# Nanobody design against fluoroacetyl-CoA thioesterase

The target is a fluoroacetyl-CoA thioesterase from Acidobacteriota. Its site combines helices, strands and a loop, and the binder is a 113-residue nanobody. All structures here, and all gains, losses and ties in affinity, are computed rather than measured.

Target sequence: MSLAPGLTLTLEAPAAPRESAAAVASGALEVFSTPSLVARFEAACLQVVQPHLPGGSTTVGIEVAVKHLKATSIGQPVRCTATVTAVAGRRITFAGELWDAEGRIGEGTHTRMVVDAAAFLARLSR

Starting nanobody: DVQLVESGGGLVQPGGSLRLSCAASESDFWWTAMAWYRQGPGEQRELVAVIIVNGGANYADSVKGRFTISRDNAKNMVYLLMSNLRPEDTAVYYCNRLLGLPWGQGTQVTVSS

The predicted pose of the binder on its target:
């Protein structure tokens, strides 16, 4: 398996109107929201490791910590780079940075656990 | 609301091929991992294949070498090319974000002589 510290992935997409603080009810303004910054970071972490997992497995998030350093207008590109910093059994830790067109807008750390997808989904069924 | 519309299922002979399609809503597709799942009669839903935004993929052992997942980000489409089909591949096939909710209606694949 090639899952190891140093794996990295960058995702980029424009800040969407549905990602604004007003739209997600986390603030009053039409700016890229902190919850959406977290969602982008988690999505990058999920994806950087996914192709390297055993078939039928995925990861679920258990901790995330971010700093949202600068506001970003809706419509600007938002770029997120996630890097694996440690792998210990089923536990994977990540560091991330986020950028808009003008500079760095965020940073964070994140922890995910490898799970069997079928077993995890069975526990969610109701 | 995210809408997922699966299509392309049908009745096929063992050894045959099918290509499933999934049309997804535009809002989250650009930065999300997508997956195909299947559920046979009386069985739990199984993760069959996953594809990330830049095309990296992995597969359940039961389908490795026979199934290929792909995506077209410009069209918000995900595909599953199924080859050398076997009776045990009979199931309803669902497309979703990895571990996403809600589920679409799915598309039935039946492999029978």
């Amino acid at each position: 398996m090639s899952l190891a510290p140093g794996l990295t992935l960058t995702l980029e997409a424009p800040a969407a109107p549905r990602e604004s603080a007003a739209a997600v009810a986390s603030g009053a303004l039409e700016v890229f929201s902190t919850p959406s910054l977290v969602a982008r970071f988690e999505a990058a972490c999920l994806q950087v490791v996914q192709p390297h997992l055993p078939g039928g497995s995925t990861t679920v998030g258990i901790e995330v910590a971010v700093k949202h350093l600068k506001a970003t207008s809706i419509g600007q590109p938002v770029r997120c780079t996630a890097t694996v910093t440690a792998v210990a059994g089923r536990r994977i830790t990540f560091a991330g940075e986020l950028w808009d067109a003008e500079g760095r807008i965020g940073e964070g750390t994140h922890t995910r656990m490898v799970v069997d997808a079928a077993a995890f989904l069975a526990r969610l069924s109701r | 609301d995210v809408q997922l519309v699966e299509s392309g299922g049908g009745l096929v002979q063992p050894g045959g091929s099918l290509r499933l399609s999934c049309a997804a809503s535009e809002s989250d597709f650009w930065w999300t991992a997508m997956a195909w799942y299947r559920q046979g009669p009386g069985e739990q839903r199984e993760l069959v294949a996953v594809i990330i935004v830049n095309g990296g993929a992995n597969y359940a052992d039961s389908v490795k070498g026979r199934f290929t997942i792909s995506r077209d980000n410009a069209k918000n489409m995900v595909y599953l090319l199924m080859s050398n089909l076997r009776p045990e591949d009979t199931a309803v096939y669902y497309c979703n974000r990895l571990l996403g909710l809600p589920w679409g209606q799915g598309t039935q694949v039946t492999v029978s002589s």

Numbering is sequential along each chain and follows no antibody scheme. Each variant is built on and compared with the reference, the best design so far.

1. A57I+N58V changes CDR2, where A57 grazes target P51, and N58 rests on P51 and hydrogen-bonds to the backbone of target L53. Incorporating the pair is predicted to reduce affinity. V58 keeps the proline contact, I57 finds no steady partner, and binder N54 gains target L9. Valine's side chain cannot make the hydrogen bond, a likely cost, although neither mutation is tested alone.

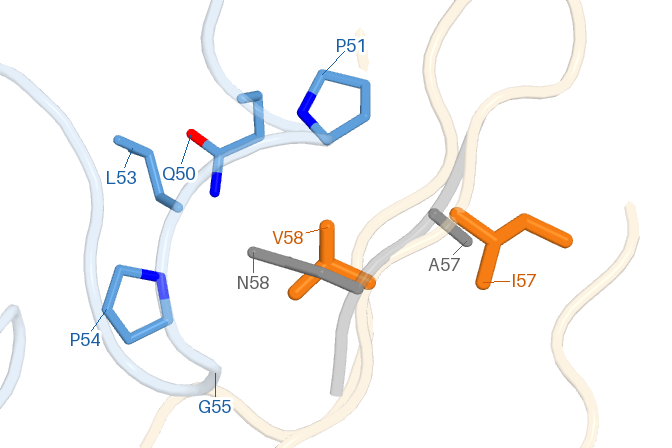
A57I+N58V near target Q50, P51, L53, P54 and G55, with old side chains gray, new ones orange and target residues blue. These views use one predicted model apiece and draw its polar contacts as dashes; the text follows the consensus of the predictions, so the two can differ.

2. G56L+Y59F alters CDR2 residues that lightly touch the target, the glycine at P51 and the tyrosine at target G55 and G56. Bottom line on the pair: predicted binding is about the same, and the reference stays. L56 lies against target P51, F59 still brushes target G55, and binder Q44 reaches target A122. These added contacts appear to be worth little.

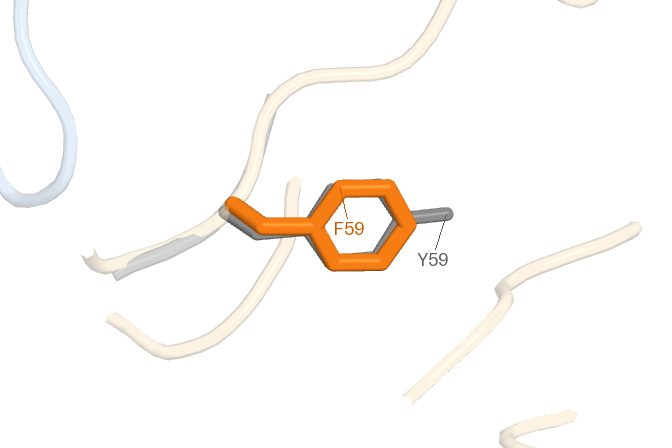
Y59F, with no target residue close enough to be drawn.

3. A33T+I52M replaces A33 in CDR1, which sits against target Q47, and I52 in CDR2, which spans target Q47 and P51. Expected effect on affinity: strongly detrimental. The nanobody can no longer be placed with confidence, so there are no new contacts to read. A tight fit around Q47 may be upset by either mutation.

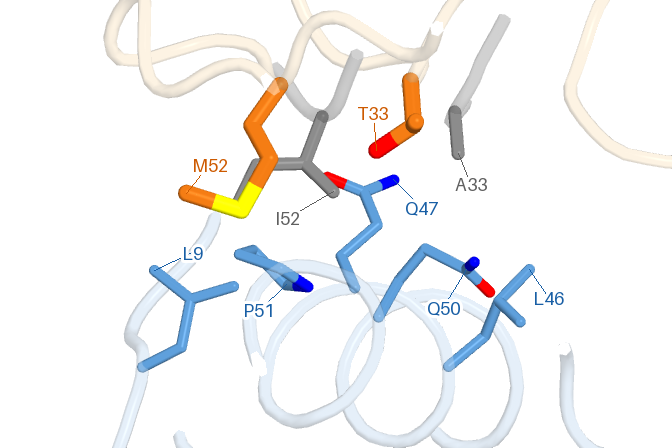
A33T+I52M with target L9, L46, Q47, Q50 and P51.

4. T32I+V50T changes T32 in CDR1, which skims target Q47, and V50 in CDR2, which contacts target Q50. Incorporating both is predicted to boost affinity, and this variant becomes the reference. Both positions keep their contacts, while binder N58 adds a hydrogen bond to the backbone of target P51 and binder V53 loses target L11. Threonine is valine-sized but polar, which may suit a glutamine neighbor, though the credit cannot be split between the mutations.

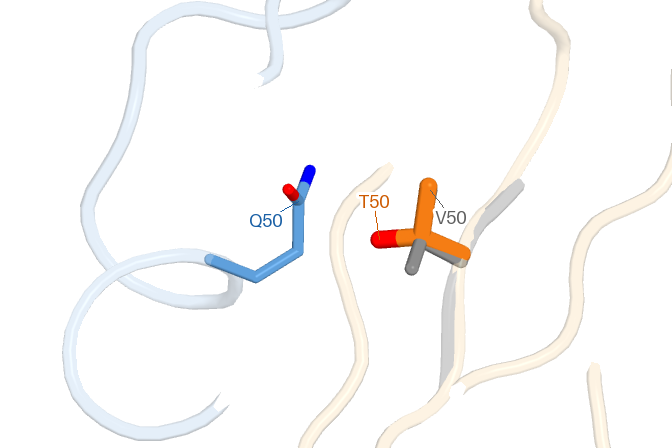
V50T beside target Q50.

5. A33R+G56E puts charges in place of the alanine against target Q47 and the glycine at the edge of target P51. Bottom line: much poorer predicted binding. No reliable pose emerges. Arginine may be too large for the space alanine fills, consistent with variant 3, but the glutamate could also contribute.

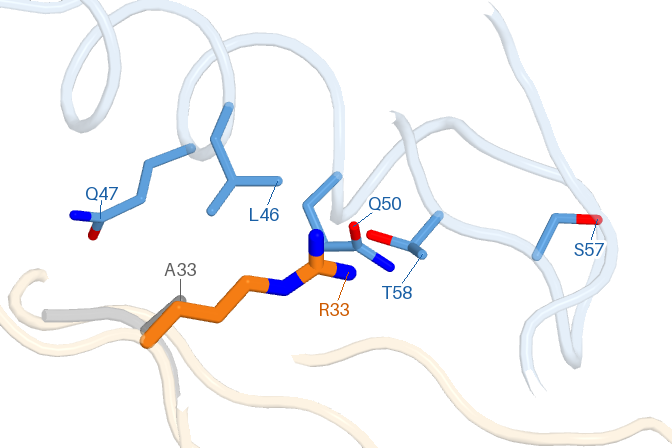
A33R, with the variant laid onto the earlier design's pose, among target L46, Q47, Q50, S57 and T58.

6. G56R alone replaces that same glycine, which only grazes target P51. Effect on affinity: essentially none expected, so the mutation is not kept. R56 leans on P51, as leucine did in variant 2. The position seems to have room for large side chains without rewarding them.

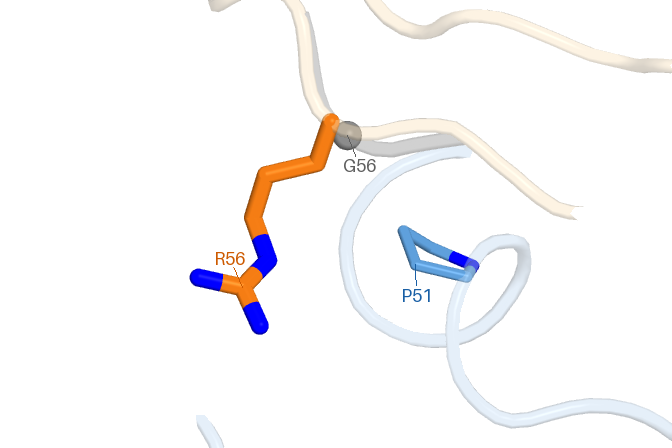
G56R beside target P51.

7. D28F+I32V changes CDR1, where D28 lies against target R18 in a salt bridge and I32 brushes target Q47. Incorporating the pair is expected to leave affinity about level, and the reference stands. F28 has no steady contact, V32 still brushes Q47, and binder V53 regains target L11. Either the salt bridge is dispensable or the other changes offset its loss.

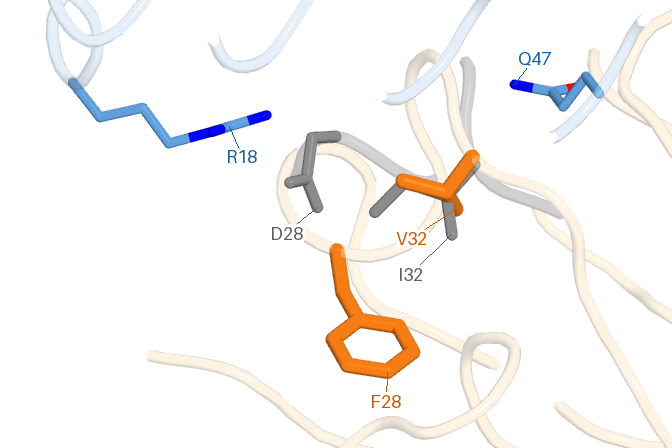
D28F+I32V with target R18 and Q47.

8. W30M replaces a CDR1 tryptophan that lies on target A13 and P14. Bottom line on W30M: improved predicted binding, and it is carried forward. M30 only skims target E12 and A13. Binder V53 regains target L11, while binder I52 loses target Q50 and binder L98 loses target T58. The contacts do not readily explain the gain; perhaps a slimmer, flexible side chain lets the loops settle better.

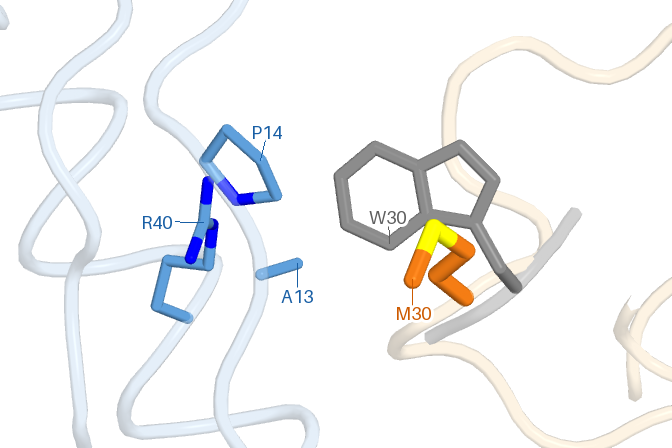
W30M with target A13, P14 and R40.

9. D28R+A57V reverses the charge of D28, which pairs with target R18 near target E19, and enlarges A57 at the fringe of target P51. Predicted effect on affinity: detrimental. R28 has no stable partner and V57 remains marginal. Binder N58 stops packing against target P51, while binder L98 regains target T58. The charge reversal is a plausible cause, though this pair does not isolate it.

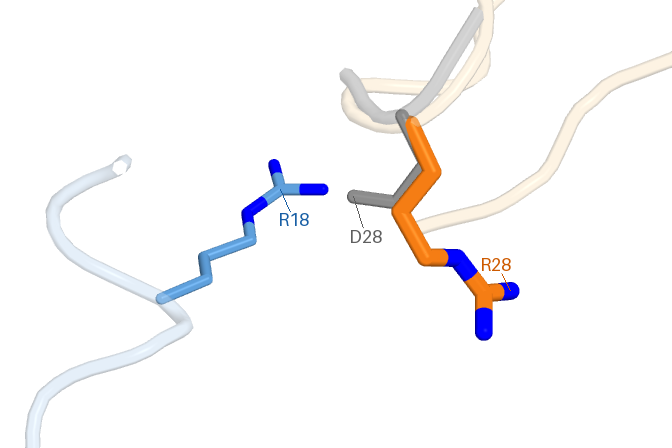
D28R beside target R18.

10. W31F+L98F changes CDR1 and CDR3. W31 covers target A13, A39, R40 and A43, with a backbone hydrogen bond to target Q47, and L98 meets target L46 and Q50. Incorporating the pair is predicted to reduce affinity sharply. F31 keeps the hydrogen bond but no longer reaches A39 or A43. F98 keeps the leucine's partners, while binder L99 loses target T58. The smaller ring at 31 probably covers the helix less well, and added bulk at 98 may displace L99.

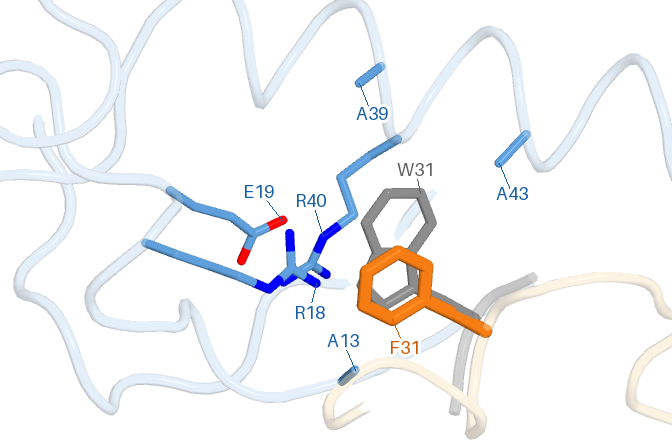
W31F among target A13, R18, E19, A39, R40 and A43.

11. T50I+L99A replaces T50, against target Q50, and the CDR3 leucine that contacts target T58 and L121. Bottom line: far poorer computed binding. I50 still meets Q50, but A99 has no steady contact, and binder framework residue L47 loses target G56. Lost hydrophobic packing at 99 is a likely cause, and removing the hydroxyl at 50 may add to it.

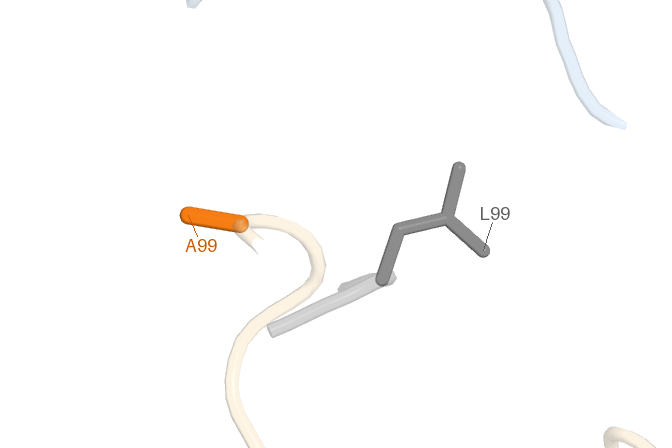
L99A, with the old binder laid onto the new pose and no target residue near enough to be drawn.

12. D28R alone replaces the aspartate that bridges to target R18 and lies near target E19. Expected effect on affinity: detrimental. R28 now places a positive charge close to R18, and binder Q44 picks up target A122. Since phenylalanine was tolerated here in variant 7, repulsion seems a better explanation than loss of the salt bridge alone.

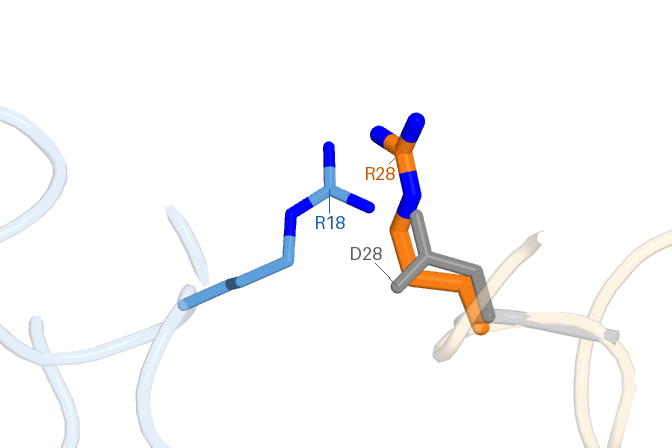
D28R with target R18.

13. I32W enlarges a CDR1 residue in only glancing contact with target Q47. Incorporating I32W is predicted to reduce affinity. W32 touches Q47 just as lightly, but other contacts shift. Binder W31 gains target L11 and E12 and loses A39, binder S27 loses its hydrogen bond to target R18, and binder T50 gains one to target Q50. The bulky ring probably moves CDR1 out of a more favorable position.

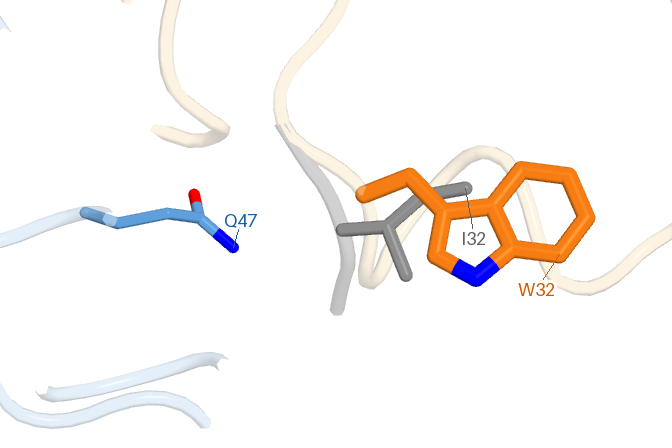
I32W beside target Q47.

14. I52L+N54L changes CDR2, where I52 sits on target Q47 and P51 and N54 just reaches target L9. Bottom line on the pair: much poorer predicted binding. The pose becomes too uncertain to assign contacts. Together with variant 3, this suggests that isoleucine's shape matters at 52, though both variants carry a second mutation.

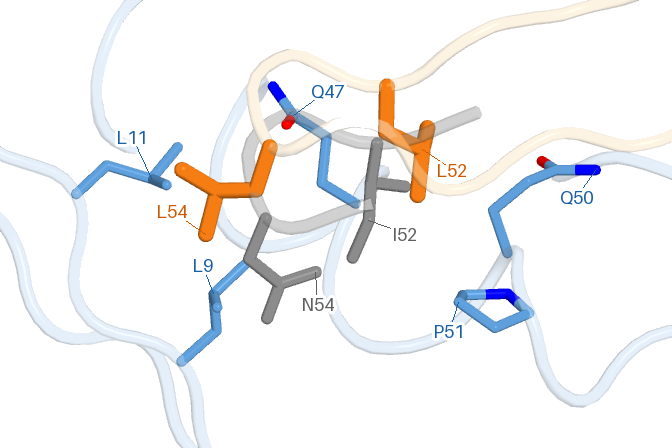
I52L+N54L with target L9, L11, Q47, Q50 and P51.

15. L98I moves the branch point of the CDR3 side chain lying against target L46 and Q50. Predicted effect on affinity: beneficial, making this the new reference. I98 keeps Q50 and trades L46 for target T58. Target Q50 also gains a hydrogen bond from binder T50 and packing from binder I52. A closer overall fit around that glutamine is the likely reason, since the hydrogen bond also appeared in variant 13 without a net gain.

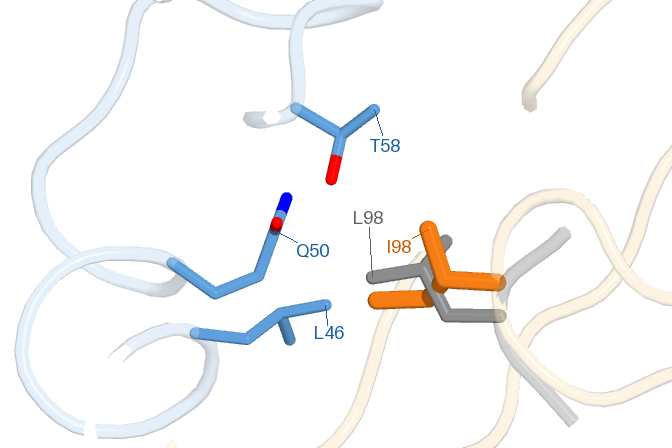
L98I with target L46, Q50 and T58.

16. N54G removes the CDR2 side chain that brushes target L9. Incorporating N54G is not expected to alter affinity appreciably, and the reference is unchanged. G54 makes no steady contact. The asparagine apparently adds little, which points toward I52L in variant 14 without ruling out harm from leucine at 54.

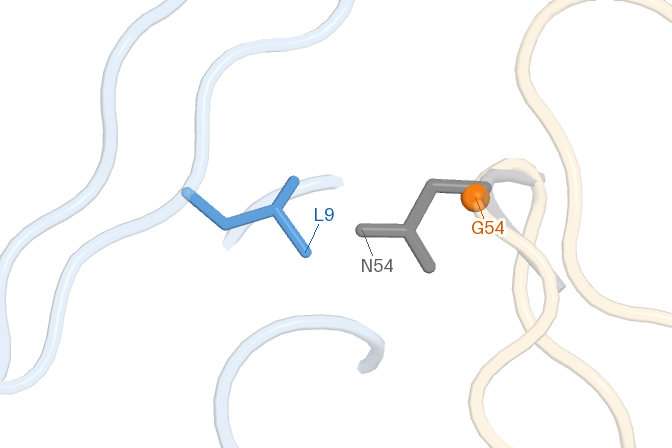
N54G near target L9.

The best design overall carries W30M+T32I+V50T+L98I. It is predicted to bind far better than the starting nanobody, and its interface is modelled with confidence.

Final nanobody: DVQLVESGGGLVQPGGSLRLSCAASESDFMWIAMAWYRQGPGEQRELVATIIVNGGANYADSVKGRFTISRDNAKNMVYLLMSNLRPEDTAVYYCNRILGLPWGQGTQVTVSS

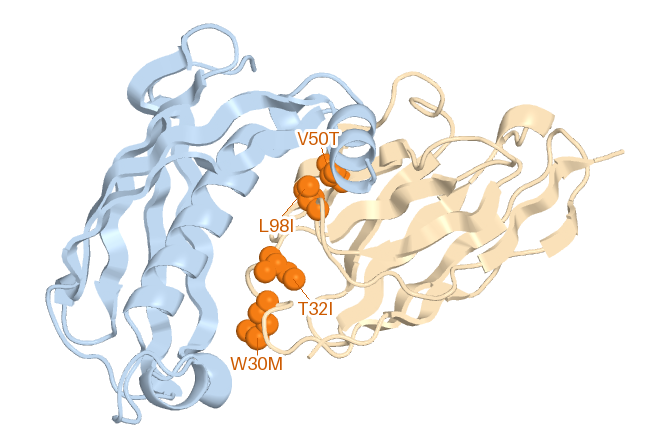
The final complex, with the target pale blue, the binder pale orange and the side chains of W30M+T32I+V50T+L98I as orange spheres.

The predictions favor a close fit around target Q47, Q50 and P51. The binder supplies it with a small A33, a small polar T50, and the β-branched hydrophobic residues I52 and I98. The backbones of binder W31 and V53 hydrogen-bond to target Q47, while binder N58 bonds to the target backbone at P51 and L53. Around this center, they favor a large aromatic at binder 31 to cover target A13, A39, R40 and A43, and a leucine at binder 99 to reach target T58, A117, F120 and L121. Methionine is preferred to tryptophan at binder 30, and binder S27 and D28 offer polar partners to target R18.

The predictions argue against a positive charge at binder 28 and against tryptophan at 32. On the weaker evidence of paired mutations, they also discourage enlarging binder A33, reshaping I52, shrinking W31 or L99, placing an aromatic at 98, and removing the amide of N58. Binder positions 54, 56 and 59 accept some substitutions but show no predicted gain.